A glutamate on one helix of the DUF2489 domain-containing protein from Rhodothermales offered a binder two kinds of contact: a charged tip for hydrogen bonds and a short carbon stem to lean against. Nearby lay a phenylalanine and two tryptophans. The binder was a nanobody, numbered here sequentially along its chain.

Target: MDSVTERARRAESVAVAQAVLLGDLDAVRGAWGLSRLRHDWEAEDDPDFLFMSGVASETDGFPLGPERSHWHPSALARNDAELAEVIAWWDASVREACRRIVDRYGPTVLGPVAR

Starting nanobody: QVQLQESGGGLVQAGGSLRLSCAASGRTSSTYLVGWFRQAPGTEREFVAAIFLRSGFAYYADSVKGRFTISIDKAKNTVYLQMNSLKPEDTAVYYCAANGKPGHPYDYDYWGQGTQVTVSS

In silico complex, binder last:
Amino acid sequence: MDSVTERARRAESVAVAQAVLLGDLDAVRGAWGLSRLRHDWEAEDDPDFLFMSGVASETDGFPLGPERSHWHPSALARNDAELAEVIAWWDASVREACRRIVDRYGPTVLGPVAR
Amino acid sequence: QVQLQESGGGLVQAGGSLRLSCAASGRTSSTYLVGWFRQAPGTEREFVAAIFLRSGFAYYADSVKGRFTISIDKAKNTVYLQMNSLKPEDTAVYYCAANGKPGHPYDYDYWGQGTQVTVSS
């Protein structure tokens, strides 16, 4: 692992976790991002990143990207309503794991962080 | 609301294998994660392995990786812990635990009574 890759993965992971804590990114999208970012650096086996991979696996059926344009509007509306319930279900657990990720990999002194 | 019952513990020689079972009953509809924990005398209870019940995504403590495998039989509502290459250090009471709803990632609401595993040298 080169140090450029490690620094990039650390910075991106903290940014995603902070976005979840601030409410700028929902818990499911946050879990998907952190699950992807776990690989190829010291977070590969980090228990909070592994939890995010579990959440990503539990929610892998939702269309979150450009594929949404291929869905009928009524199907998207039902999917988005279900997704909102799933986000609410995972929110507390994902936010707690995000807080631990920021504490572990972020700057030594942090400003106020949403909980 | 959820009852957990462990079985399969016993005495085994170092290098041997055991399979633990955790049978779940009651109102399991909100349960999403089952974990195995262990506690040796004079120590704190420690995490061993966990599995997400819908997807089967599993993960392990470093001390058991490559030796232990957690799995789920959804039809029987039973989680298994296959323990291979057992060492004297694996001697402990093994507990299964389940959550009742999402909370802290390792905050388990329901616990079994435990099953003793003893590994002789």

All structures and binding effects were computed from a model's assessment of the interface, and none was measured. Each trial made replacements in the best design so far, called the parent.

## Trial 1: Y32V

The binder's Y32, in CDR1, rested against the target's W89 and W90. With valine there, predicted affinity fell. V32 still reached both tryptophans, but probably covered less of them. The parent stayed.

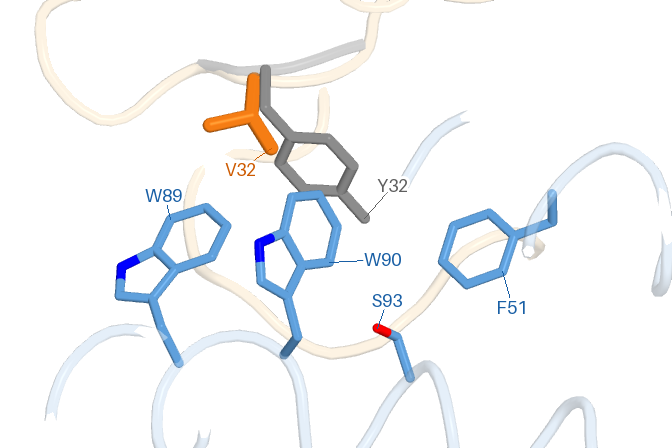
Y32V near the target's F51, W89, W90 and S93, with the old side chain gray, the new one orange and target residues blue. Here and below, any dashes link polar atoms that lie close in one sampled model; the text follows the consensus of the predictions, so the two can differ.

## Trial 2: R54K, S55V, H104S, Y106G

In CDR2, R54 and S55 both hydrogen-bonded to the target's E58, and R54 formed a salt bridge with its D60. In CDR3, H104 grazed the target and Y106 had no steady partner. Predicted affinity dropped sharply, and the variant was discarded. It had no reliable pose. Valine lacks serine's hydroxyl and lysine offers fewer hydrogen bonds than arginine, so the polar network may have suffered.

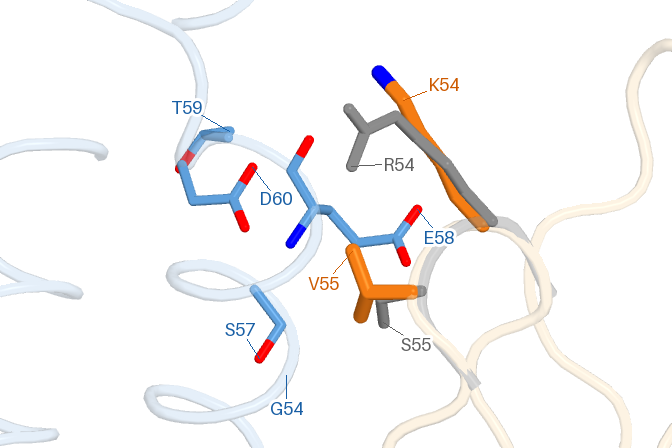
R54K and S55V laid onto the parent's pose, near the target's S57, E58 and D60.

## Trial 3: F52M, P102M

The binder's F52 lay against the target's F51, G54, E58 and W90, while its P102 touched the target's S93. Two methionines gave much lower predicted affinity, so neither was kept. The model could not place the nanobody confidently. Trading a flat ring and a rigid proline for flexible chains may have loosened both loops.

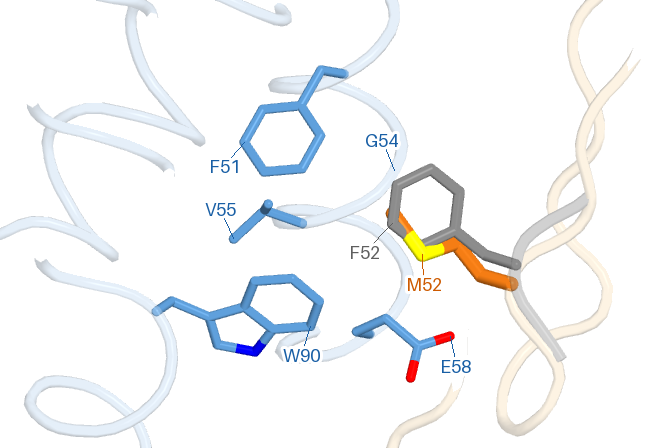
F52M among the target's F51, G54, E58 and W90.

## Trial 4: L53A, P105L

The binder's L53 only brushed the target's E58, and P105 made no lasting contact. Predicted affinity fell steeply, leaving the parent in place. No dependable pose emerged. Such sparse contacts did not explain the loss, though either residue may have supported its loop's shape.

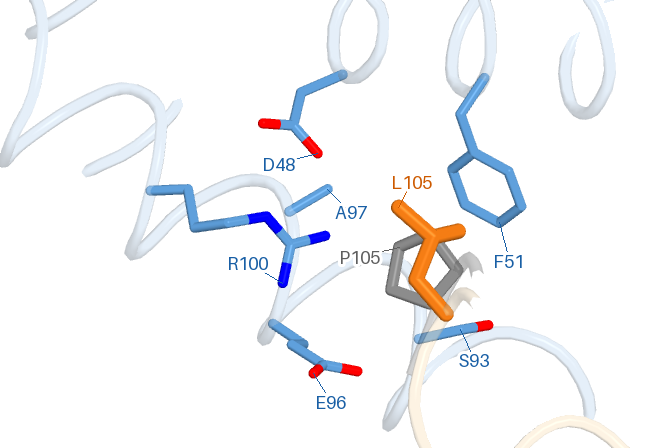
P105L near the target's D48, F51, A97 and R100.

## Trial 5: F52H, Y59S

These replacements changed two CDR2 aromatics: F52, over the target's G54, and Y59, against its L50. Predicted affinity was far lower, and the pair was dropped. The docking was uncertain, perhaps because the smaller, more polar side chains buried less nonpolar surface.

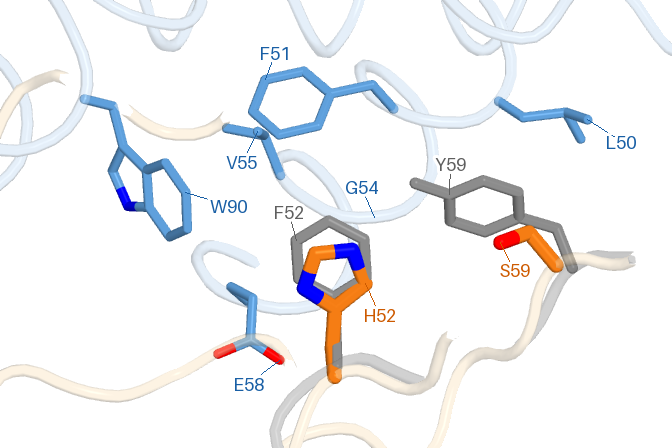
F52H and Y59S laid onto the parent's pose, near the target's L50, F51, G54 and E58.

## Trial 6: S55Y, G103L

The binder's S55 nestled against the target's S57 and E58, whereas G103 had no regular contact. A large fall in predicted affinity ruled the variant out. It found no convincing pose. Tyrosine may have been too bulky so close to the helix, or leucine may have disturbed CDR3.

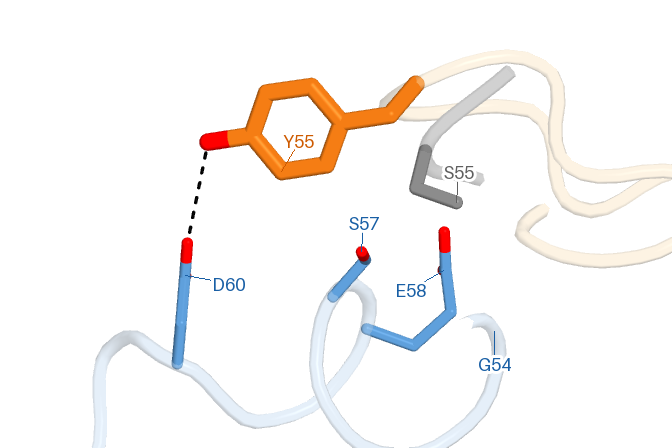
S55Y beside the target's S57, E58 and D60.

## Trial 7: P102Y, G103L

This trial changed neighbors in CDR3, of which only P102 consistently touched the target, at S93. Predicted affinity plunged, and the parent stood. The complex was poorly defined. Proline and glycine often shape turns, and losing both may have altered the loop.

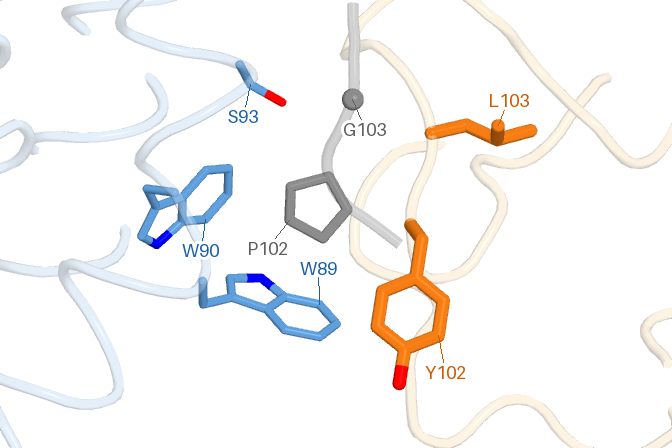
P102Y and G103L laid onto the parent's pose, near the target's W89, W90 and S93.

## Trial 8: F52I, P102Q, P105S, Y106W

The binder's F52 met four target residues around G54, and P102 met the target's S93. P105 and Y106 had no steady partners. Predicted affinity came out much lower, and all four replacements were abandoned. Without a trustworthy pose, the loss of the ring and of two prolines were only possible causes.

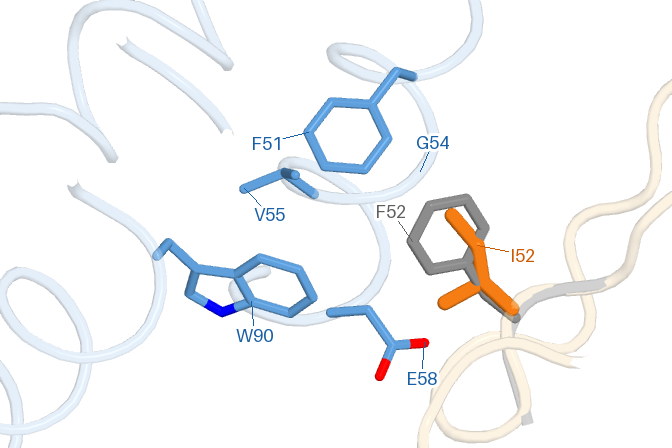
F52I laid onto the parent's pose, near the target's F51, G54, E58 and W90.

## Trial 9: F52Y, S55G, G103Q, H104I

The binder's F52 and S55 shared the target's E58. G103 made no steady contact, and H104 skimmed the target's E96 and R100. Predicted affinity rose, and this variant became the parent.

The pose shifted. Y52 lay on the target's G54 and E58, and G55 made backbone hydrogen bonds to its S57 and E58, although the binder's R54 lost its bond to S57. Q103 grazed the target's F51 and S93, while I104 settled against F51. Glycine may have let CDR2 fit the helix closely, and isoleucine suited an aromatic neighbor, but no single replacement could be credited.

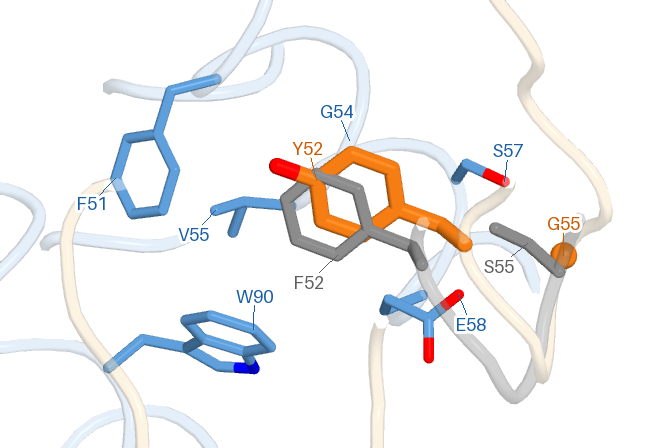
F52Y and S55G near the target's G54, S57 and E58.

## Trial 10: Y52L, P102V

The binder's Y52 covered the target's G54 and E58, and P102 now leaned on its W89 and W90. Predicted affinity fell a long way, so the parent was retained. No pose was convincing. Both new residues were hydrophobic, suggesting that shape mattered at one or both positions.

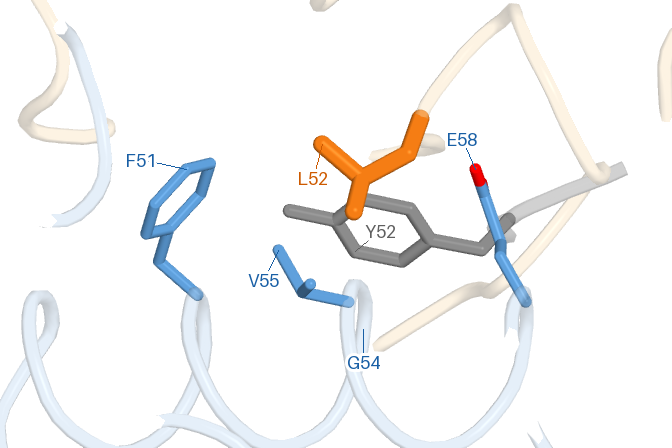
Y52L near the target's F51, G54 and E58.

## Trial 11: F57T

The binder's F57 spanned the target's L50, S53 and G54, and its backbone hydrogen-bonded to the target's S57. Threonine left predicted affinity far lower and was rejected. This single replacement was enough to make the pose unreliable, probably because a small polar side chain could not cover that stretch of helix.

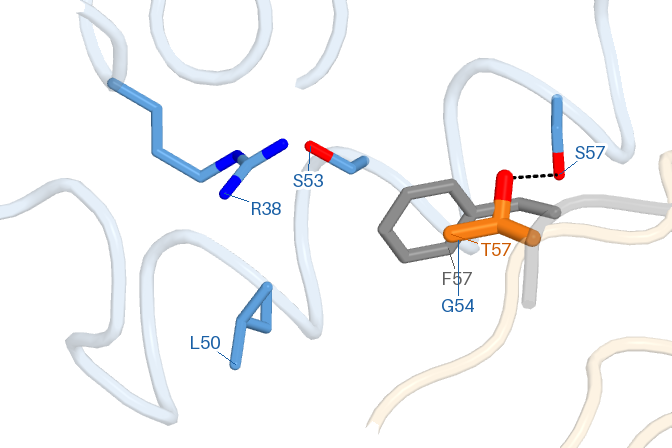
F57T near the target's L50, S53, G54 and S57.

## Trial 12: G100S

In CDR3, G100 made only glancing contact with the target's W89. Predicted affinity was higher with serine, which was carried forward. S100 touched W89 just as lightly, so contacts did not explain the gain. Serine may have steadied the loop.

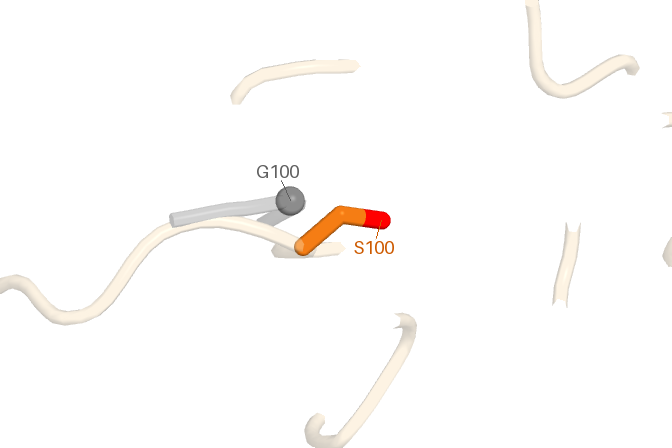
G100S, with no target residue close enough to be drawn.

## Trial 13: T31L, L33I

Neither of these CDR1 residues touched the target consistently. Predicted affinity fell heavily, and both replacements were dropped. The new residues also stayed clear, but the pose moved and the binder's I104 lost a contact with the target's A97. The effect was probably indirect, through loop packing.

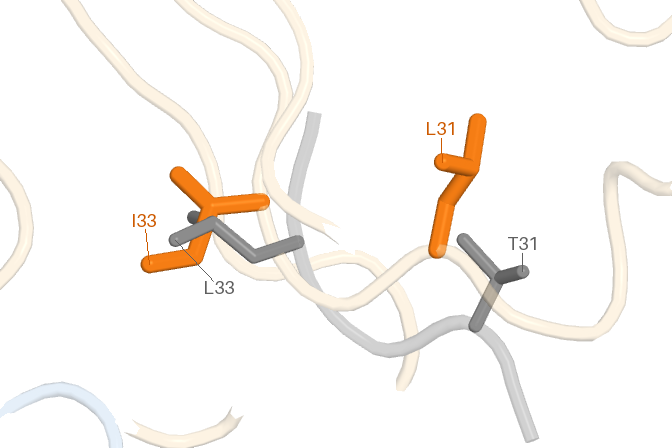
T31L and L33I, with no target residue close enough to be drawn.

## Trial 14: Y32S, L53V, G56R, P105K

The binder's Y32 lay on both target tryptophans, and L53 brushed the target's E58. G56 made a backbone hydrogen bond to the target's S57, and P105 now rested on its F51. Predicted affinity was much lower, and the parent remained.

S32 kept only W90, V53 still brushed E58, and K105 left F51 to graze E96 and R100. The binder's P102 gained a backbone bond to the target's S93, but positions 56 and 57 both lost theirs to its S57. Those losses probably outweighed the gain.

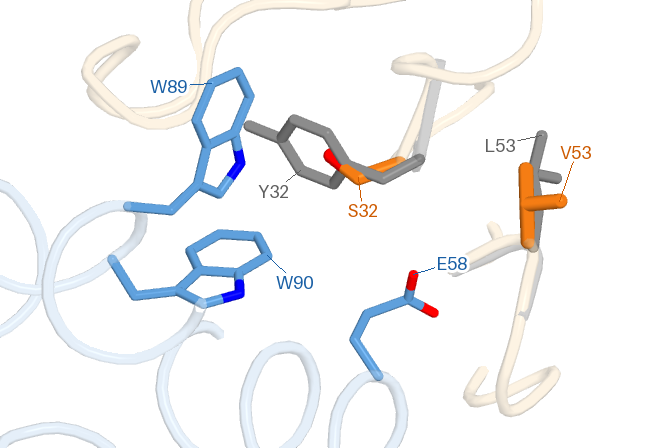
Y32S and L53V near the target's E58, W89 and W90.

## Trial 15: Y32V, N99L

The binder's Y32 contacted the target's W89 and W90, while N99, in CDR3, had no steady partner. Predicted affinity rose, making this the new parent.

V32 touched only W90, and L99 made no lasting target contact. The binder's P102 gained a backbone hydrogen bond to the target's S93, while F57 and Y106 lost contact with the target's G54 and P47, respectively. Y32V alone had lowered predicted affinity in trial 1, so L99 or the intervening replacements probably made the difference.

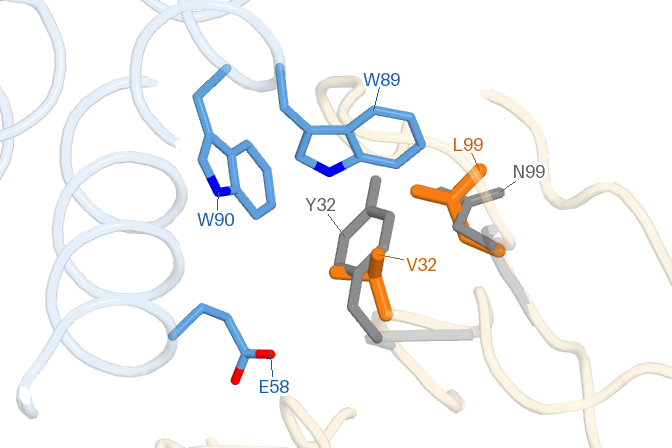
Y32V and N99L near the target's E58, W89 and W90.

## Trial 16: G55S, I104Y

The binder's G55 made backbone bonds to the target's S57 and E58, and I104 sat against its F51 and A97. Predicted affinity fell sharply, and neither replacement was kept. The pose became uncertain. Serine had been accommodated in the starting design, so either it no longer suited the shifted pose or tyrosine crowded position 104.

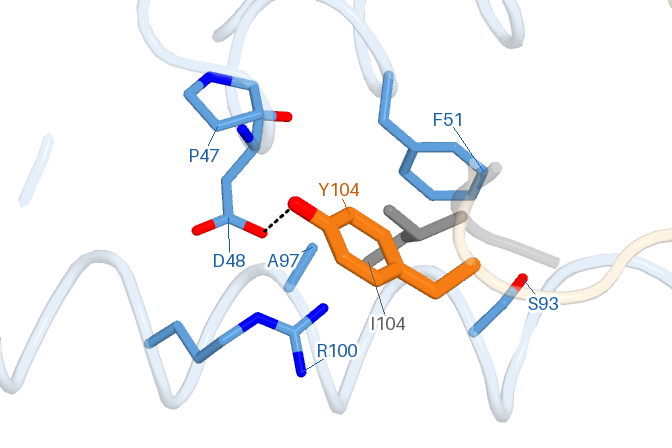
I104Y near the target's F51, S93, A97 and R100.

## What the predictions favor

The best design came from trial 15 and carried Y32V, F52Y, S55G, N99L, G100S, G103Q and H104I. Its interface was modelled confidently, and its predicted affinity was far higher than the start's.

Final nanobody: QVQLQESGGGLVQAGGSLRLSCAASGRTSSTVLVGWFRQAPGTEREFVAAIYLRGGFAYYADSVKGRFTISIDKAKNTVYLQMNSLKPEDTAVYYCAALSKPQIPYDYDYWGQGTQVTVSS

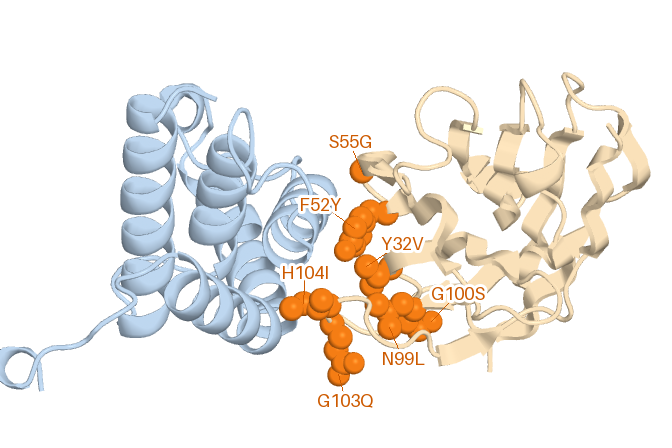
The final complex, with the target pale blue, the binder pale orange and side chains that differ from the start as orange spheres.

The predictions favored a CDR2 lying close along the target's helix. That meant phenylalanine or tyrosine at 52 over the target's G54, and aromatics at 57 and 59 against its L50. The binder's R54 and glycines at 55 and 56 supplied hydrogen bonds to the target's S57 and E58.

Across the site, the favored design used compact nonpolar side chains: V32 on the target's W90, P102 on both tryptophans, and I104 on its F51 and A97. Serine at 100 helped for less obvious reasons. The framework's K65 paired with the target's D45, though the binder's D62 placed a like charge nearby, and neither position was varied.

The clearest thing to avoid was a small polar residue at binder position 57. Variants that removed the six-membered ring at 52, replaced the proline at 102 or 105, or added bulk at 55 or 56 also had much lower predicted affinity, though each carried other replacements that could share the blame.